The binder covers a mixed surface on a rhodanese domain-containing protein from an unclassified Pedobacter: a loop near the N-terminus, a helix bearing glutamates and aliphatic side chains, a neighboring strand, and a stretch of lysines and aromatic rings near the C-terminus. The binder is an antibody Fv. All structures and effects described here come from computation, not from experiment.

Target sequence: MGEADITEIGGEELSVLMESSATLVVDVRELSELPKLNPKVIRQVPMSKFNTYLQTDIPQKNIVLLCQHGIRSVTAAEALNDKYGNTKNIYSLKGGIAKWQNYLKEVQR

Starting design: VH: EVQLVESGGGLIQPGGSLRLSCVVSGFPLSKSIMSWIRQAPGKGLEWVSVILPNGFQVYADSVKGRFTISRDSSQNTLYLQMNSLRAEDTAVYYCARENPSYAAWGQGTLVTVSS VL: DIQMTQSPSPLSASVGDRVTITCQASQDIGDDLNWYQQKPGKAPKLLIHDASTLQAGVPSRFSGSGSGTDFTFTISSLQPEDIATYYCQQDIRYPRTFGGGTKVEIK

Modelled complex:
Amino acid sequence: MGEADITEIGGEELSVLMESSATLVVDVRELSELPKLNPKVIRQVPMSKFNTYLQTDIPQKNIVLLCQHGIRSVTAAEALNDKYGNTKNIYSLKGGIAKWQNYLKEVQR
Amino acid sequence: EVQLVESGGGLIQPGGSLRLSCVVSGFPLSKSIMSWIRQAPGKGLEWVSVILPNGFQVYADSVKGRFTISRDSSQNTLYLQMNSLRAEDTAVYYCARENPSYAAWGQGTLVTVSS
Amino acid sequence: DIQMTQSPSPLSASVGDRVTITCQASQDIGDDLNWYQQKPGKAPKLLIHDASTLQAGVPSRFSGSGSGTDFTFTISSLQPEDIATYYCQQDIRYPRTFGGGTKVEIK
């Protein structure tokens, strides 16, 4: 059973969601972590700064959170879900970057 | 508690149309990835379609252009509109919640397409 | 599409036997492999997800292993209530695809 209320997705669902301009992808890893992702496509907001980020308005309807293994990203998704409720679709990438490297290359073009 | 209840199955002639319903409770339908999965009598399981929370839909090749998945979140109901039905569409149809495995299923509703 | 091939089918065993079912994917699916139990007239029931993780409430005699293309499902000591058809299923891609099923019967 996944976490309550947080929808977990795989790489194929991520690729589909990224076809829409209404989708924001957020990498919650700390800046020192590798591999680096393209910041023009995937916004980096480290978990250590995530509470500050929660104070901003996010215009996108769909938000996908990712981290290295999909654990921290569920925590971040829960925080966004608490803020936005039913007004946004909040997702976490199950298995994180470690699992989905090939799909992440695709969506970063 | 999570519940899914399908309805709308029955006997229909080839070429006919039928709409299946799946009423859910215990989770937010609007935020969920939902699938239809079917099983012909005595046969295995076949994935039919999925709908994502943003409304994006994917279909098995065998049903593309004939079936439409949709939902009405205000009624907690998932639908499968089946048009141009064929004998090979005869099956028990299940709705299921994907995350990404299928831990929650309905009981199924039988669709029989026969002259 | 990813083909899922199960064996054996069918399988006859005695109560208390160790039962092993294999599932082979036509391409690498990592650990994105689920196992379901289905009894006649009932919906499938998820037993194992992510190849080896037991669903909550599922008895510990059930287990799964494998990654990539080759997966194994094991019942360590068959009980009468385990008579069912078992399906593997990949969830890495759409269409989601199932194995053909393995019907486990009592000798």

Binder residues carry H: or L: for the heavy or light chain, and target residues have no prefix. Numbering runs sequentially along each chain and follows no antibody scheme. Each variant is built on the baseline, meaning the best design so far, and compared with it.

## Variant 1: H:L52D, H:N54I, L:Y94F

In CDR-H2, H:L52 rests against E13 and L17, and H:N54 against L17. In CDR-L3, L:Y94 lies on E12 and E13 and hydrogen-bonds to both, using its backbone for E12. Binding-wise, this variant is predicted to be severely impaired. It yields no reliable pose, but an aspartate near E13 could be repelled, and phenylalanine lacks tyrosine's hydrogen-bonding hydroxyl.

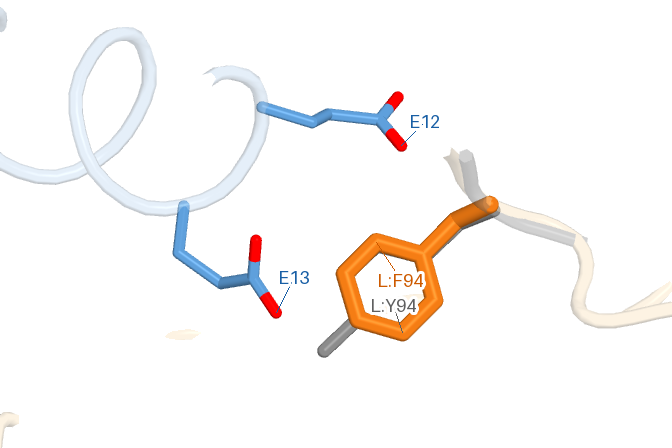
L:Y94F is laid onto the earlier pose beside E12 and E13, with the old side chain gray, the new one orange and target residues blue. Throughout, dashed lines are the polar contacts of just the one model drawn; the discussion ignores those that don't recur across predictions.

## Variant 2: H:L52Q, H:P53S, L:R93Y

H:L52 touches E13 and L17, H:P53 sits on strand residues N89 and Y91, and L:R93 hydrogen-bonds to Y103. With these replacements in place, the binder is predicted to fall far short of the baseline. Its placement is uncertain. Trading nonpolar side chains in CDR-H2 for polar ones plausibly costs packing.

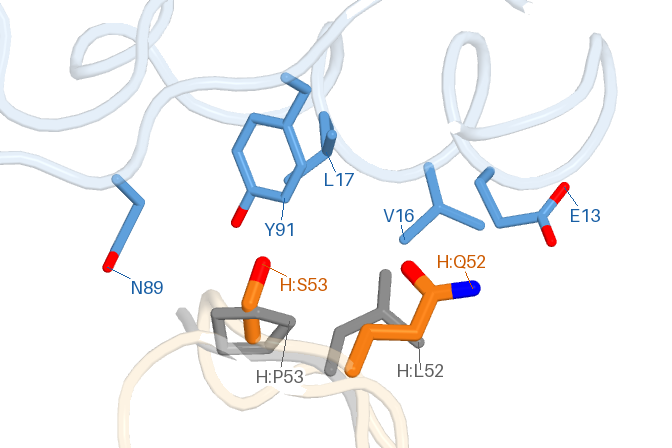
H:L52Q and H:P53S are laid onto the earlier pose near E13, V16, L17, N89 and Y91.

## Variant 3: H:F56Y

H:F56, also in CDR-H2, leans on V16 in the target helix. The computed effect on binding is favorable, and H:F56Y joins the baseline. Tyrosine keeps the V16 contact, while H:N99 gains a hydrogen bond to the I6 backbone and H:L52 leaves L17. The new hydroxyl has no evident partner, so the benefit may come from a small shift in seating.

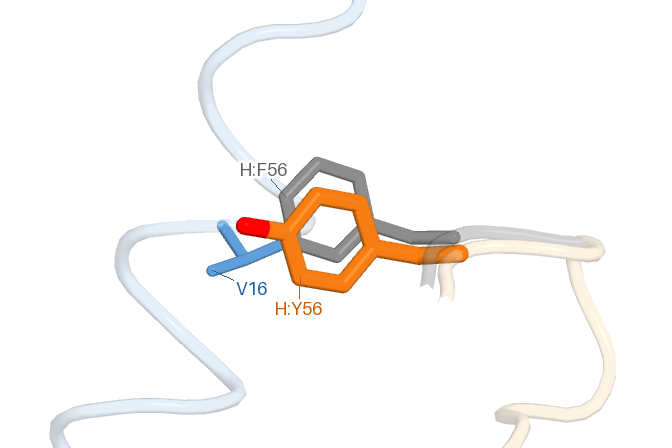
H:F56Y is shown beside V16.

## Variant 4: H:L52K, L:D50Y, L:R93H

H:L52 contacts E13, L:D50 in CDR-L2 forms a salt bridge with K94, and L:R93 hydrogen-bonds to Y103. Predicted binding is greatly impaired, and the modelled geometry is too uncertain to interpret. Tyrosine cannot supply the charge that pairs with K94, which is one possible cause.

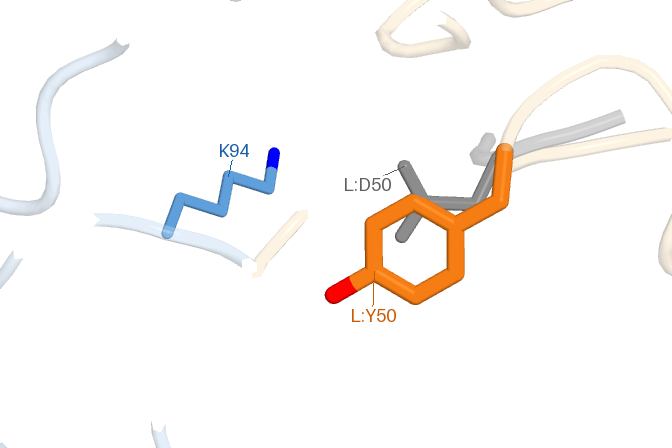
L:D50Y is shown beside K94.

## Variant 5: H:N54D, L:G30I, L:I92F

H:N54 touches L17, L:G30 in CDR-L1 has no consistent partner, and L:I92 in CDR-L3 rests on W100. With these changes, the binder is expected to outbind the baseline, and all three carry forward. L:I30 now lies against K99, L:F92 keeps the W100 contact, and H:D54 only grazes L17, N62, N89 and Y91. Covering lysine's aliphatic stem and pairing aromatic rings could both help, though neither effect is isolated.

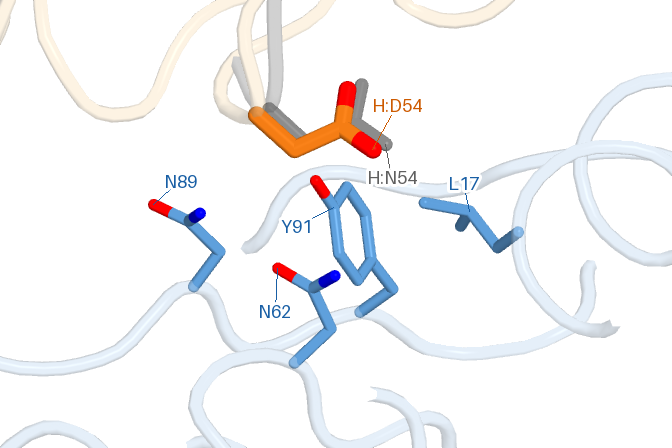
H:N54D is shown among L17, N62, N89 and Y91.

## Variant 6: H:K31Q

H:K31 in CDR-H1 hydrogen-bonds to N81 and the backbones of G85 and K88, while its own backbone bonds to T7. The predicted effect on binding is unfavorable. Glutamine keeps the bonds to T7, G85 and K88 and touches N86, but loses N81. Lysine's reach or charge probably suits this loop better.

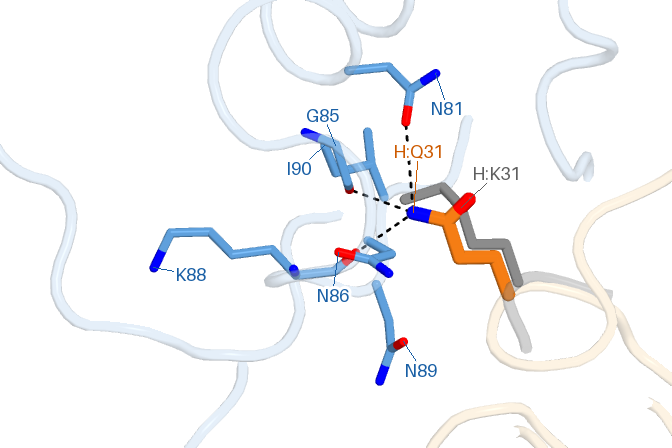
H:K31Q is shown with N81, G85, N86, K88, N89 and I90.

## Variant 7: H:P53Y, L:D50L, L:Y94P

H:P53 sits on N89 and Y91, L:D50 pairs with K94, and L:Y94 covers E12 and E13 while bonding to E12 through its backbone. Binding-wise, the variant is modelled as heavily impaired, and no trustworthy pose emerges. Each replacement is suspect: tyrosine may crowd the strand, leucine has no charge, and proline has neither an aromatic ring nor a backbone NH.

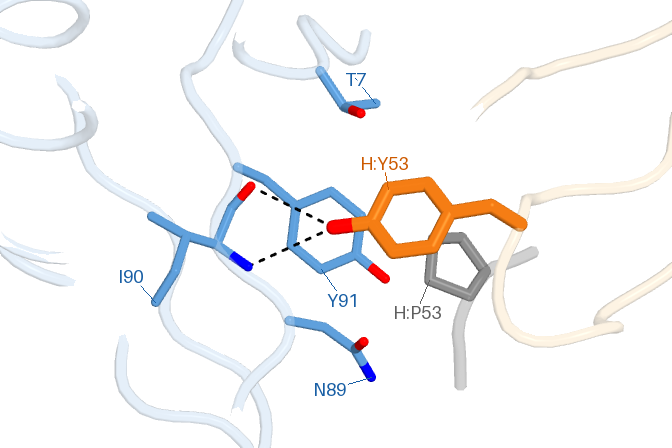
H:P53Y is shown with T7, N89, I90 and Y91.

## Variant 8: H:Y56W, L:D50W, L:F92N

The outgoing residues meet V16, K94 and W100, respectively. With this set in place, the binder is predicted to underperform the baseline. The tryptophans rest on V16 and K94, but the salt bridge is gone and L:N92 only brushes E12 and W100. H:P100 also leaves K94, although H:L52 and H:D54 settle onto E13 and L17. The losses around K94 and W100 likely outweigh those gains.

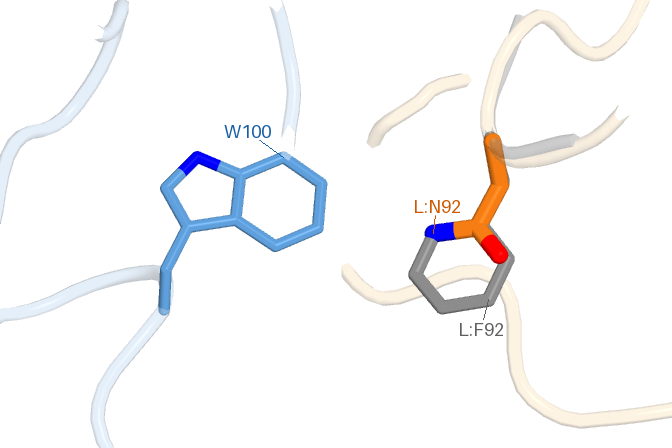
L:F92N is shown beside W100.

## Variant 9: H:P28T, H:Q57I, L:R93K

Neither H:P28 in CDR-H1 nor H:Q57 in CDR-H2 has a steady partner, and L:R93 lies against E12 in the current baseline. The computed effect on binding is favorable, so all three are kept. H:T28 hydrogen-bonds to E3, H:I57 makes no lasting contact, and L:K93 hardly reaches E12. Elsewhere, H:L52 gains packing on E13 and H:D54 on L17. The threonine hydroxyl and the closer fit of CDR-H2 are both plausible contributors.

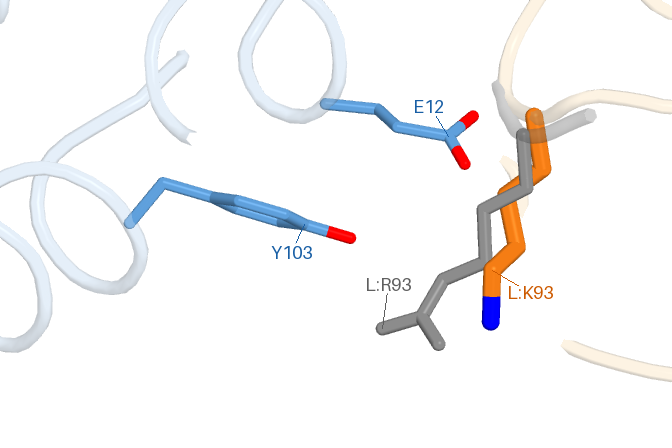
L:R93K is shown with E12 and Y103.

## Variant 10: H:E98Y

H:E98 in CDR-H3 sits close to E13, which has the same charge. In predicted binding, the H:E98Y variant is impaired. Tyrosine removes the apparent repulsion and makes only glancing contact with E8. The contacts do not explain the loss, though the glutamate might help shape its own loop.

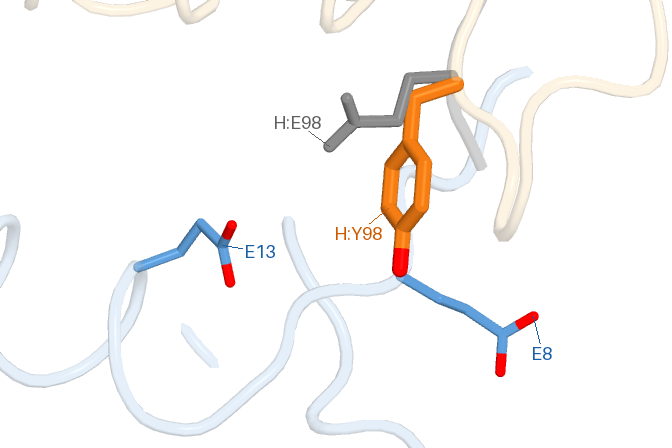
H:E98Y is shown with E8 and E13.

## Variant 11: H:T28D, H:P53I, L:R96H

H:T28 bonds to E3, H:P53 rests on N89 and Y91, and L:R96 in CDR-L3 forms a salt bridge with E13. With these replacements, the binder is expected to bind far less well than the baseline. H:I53 keeps the strand contacts and adds T7, but H:D28 merely skims N86, L:H96 makes only marginal contact with E13, and L:Y94 stops packing against E12. Losing the polar links to E3 and E13 is a likely cause.

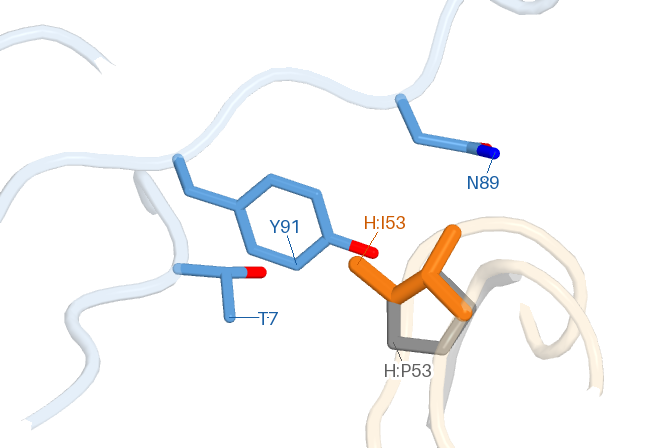
H:P53I is shown with T7, N89 and Y91.

## Variant 12: L:D31Q

L:D31 in CDR-L1 forms a salt bridge with K99. The modelled effect on binding is unfavorable. Glutamine finds no stable partner, and L:Y94 loses its hydrogen bond to E13. This lone replacement suggests that the acid matters even with L:D32 next door to pair with K99.

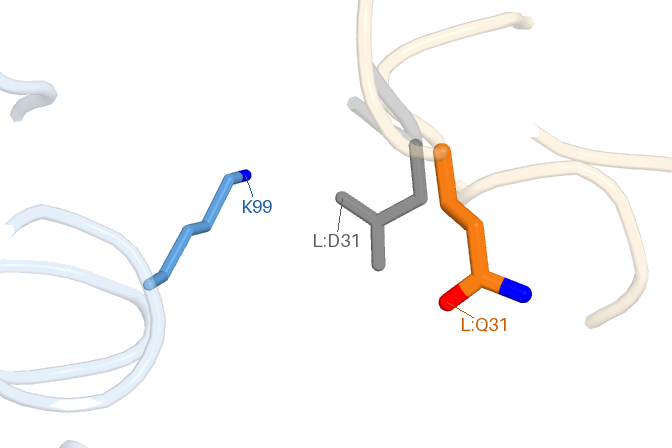
L:D31Q is shown beside K99.

## Variant 13: H:T28G, H:I33V, H:E98D

H:T28 bonds to E3, H:I33 in CDR-H1 touches T7, and H:E98 lies near E13. Binding-wise, this variant is predicted to be impaired. H:G28 and H:D98 have no steady contacts, and H:V33 scarcely meets T7. The shorter side chains probably give up too much contact with the N-terminal loop.

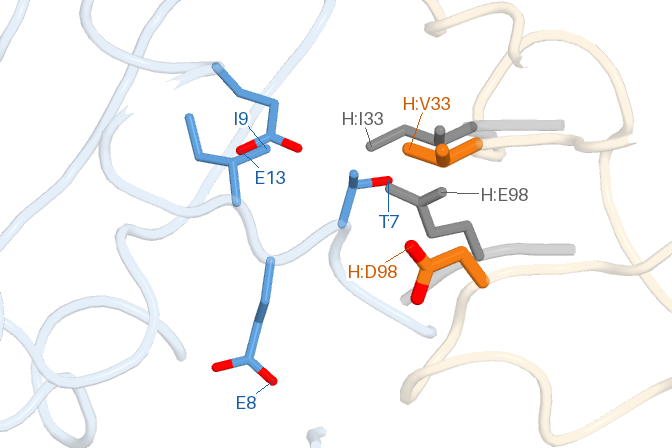
H:I33V and H:E98D are shown with T7, E8, I9 and E13.

## Variant 14: H:Y56F, H:R97Y, L:D32E

H:Y56 leans on V16, H:R97 in CDR-H3 grazes D5, and L:D32 pairs with K99. With these in place, the binder is computed to underperform the baseline. H:F56 keeps V16 and H:Y97 brushes A4. L:E32 bridges to K94 and K99 and lies against K99 and W100, while L:D50 gains a salt bridge to K99. These richer contacts do not explain the result, although undoing H:F56Y may contribute.

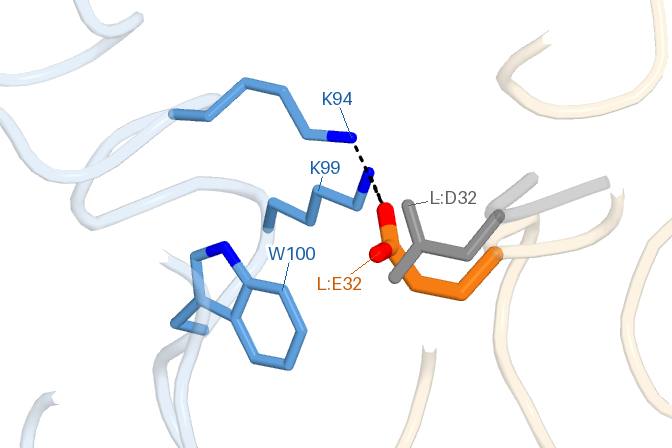
L:D32E is shown with K94, K99 and W100.

## Variant 15: H:Y56F, L:D50Y, L:R96K

H:Y56 contacts V16, while L:D50 and L:R96 form salt bridges with K94 and E13. The predicted effect on binding is strongly unfavorable. H:F56 still touches V16 and L:K96 still pairs with E13, but L:Y50 offers K94 only packing. H:L52 leaves E13 and H:P100 leaves K94. The missing acid is a reasonable suspect, since every variant that removes it fares worse.

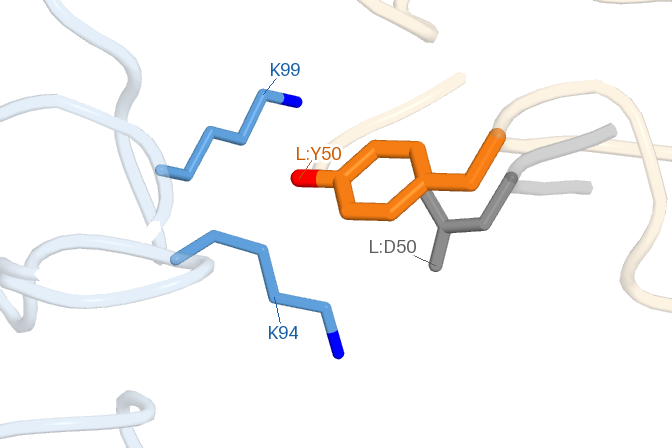
L:D50Y is shown with K94 and K99.

## Variant 16: H:P53V, H:N99Y, L:Y94H

H:P53 sits on N89 and Y91, H:N99 in CDR-H3 bonds to the E8 backbone, and L:Y94 engages E12 and E13. Modelled binding is severely impaired. H:V53 keeps the strand contacts and adds T7, while H:Y99 only skims K94. L:H94 holds E12 but loses E13, and L:R96 gains a salt bridge to E12. The new contacts apparently cannot replace the hydrogen bonds to E8 and E13.

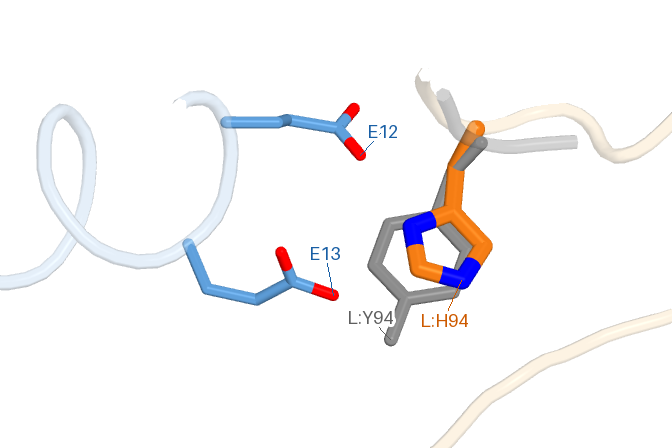
L:Y94H is shown with E12 and E13.

## Variant 17: H:P53Q, L:D31T, L:K93A

H:P53 rests on N89 and Y91, L:D31 pairs with K99, and L:K93 lightly touches E12. With these replacements, the binder is predicted to trail the baseline by a wide margin. There is no dependable pose to inspect, but losing the proline and the acid fits the earlier setbacks at both positions.

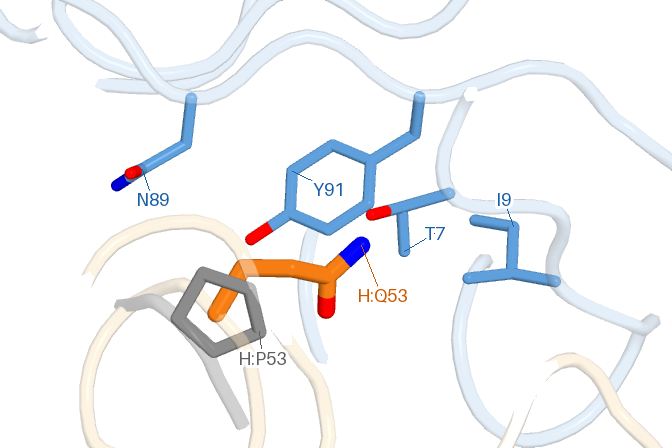
H:P53Q is laid onto the earlier pose near T7, I9, N89 and Y91.

## What the predictions favor

The best design is variant 9, which carries H:P28T, H:N54D, H:F56Y, H:Q57I, L:G30I, L:I92F and L:R93K. It is predicted to bind far better than the starting design, with a confidently modelled interface.

Final design: VH: EVQLVESGGGLIQPGGSLRLSCVVSGFTLSKSIMSWIRQAPGKGLEWVSVILPDGYIVYADSVKGRFTISRDSSQNTLYLQMNSLRAEDTAVYYCARENPSYAAWGQGTLVTVSS VL: DIQMTQSPSPLSASVGDRVTITCQASQDIIDDLNWYQQKPGKAPKLLIHDASTLQAGVPSRFSGSGSGTDFTFTISSLQPEDIATYYCQQDFKYPRTFGGGTKVEIK

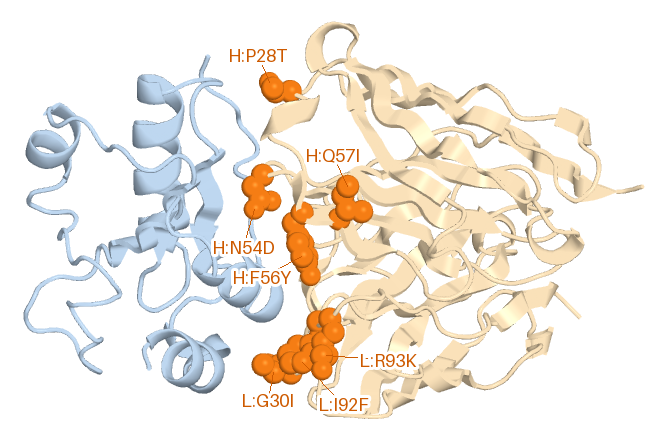
The final complex is shown with the target pale blue, the binder pale orange and the side chains that differ from the start as orange spheres.

On the light chain, the predictions favor matching charges: acids at L:31 and L:32 for K99, an acid at L:50 for K94, and the arginine L:R96 for E13. Around these, the best design has tyrosine at L:94 across E12 and E13, an aromatic ring at L:92 against W100 and Y103, and an aliphatic side chain at L:30 on K99.

On the heavy chain, they favor leucine at H:52 and tyrosine at H:56 along the helix, with proline at H:53 on N89 and Y91. The target's loops take hydrogen bonds from H:T28, H:K31 and H:N99, plus packing from H:I33 and H:P100. Only the preferences for H:Y56, H:K31, H:E98 and L:D31 rest on single replacements, so the others are less certain.

The predictions argue against removing the acids that face the lysines, putting polar side chains at H:52, or replacing H:P53, L:Y94 or L:R96. They also discourage swapping out H:E98 merely because its charge looks misplaced, or giving up an existing salt bridge or hydrogen bond for extra bulk.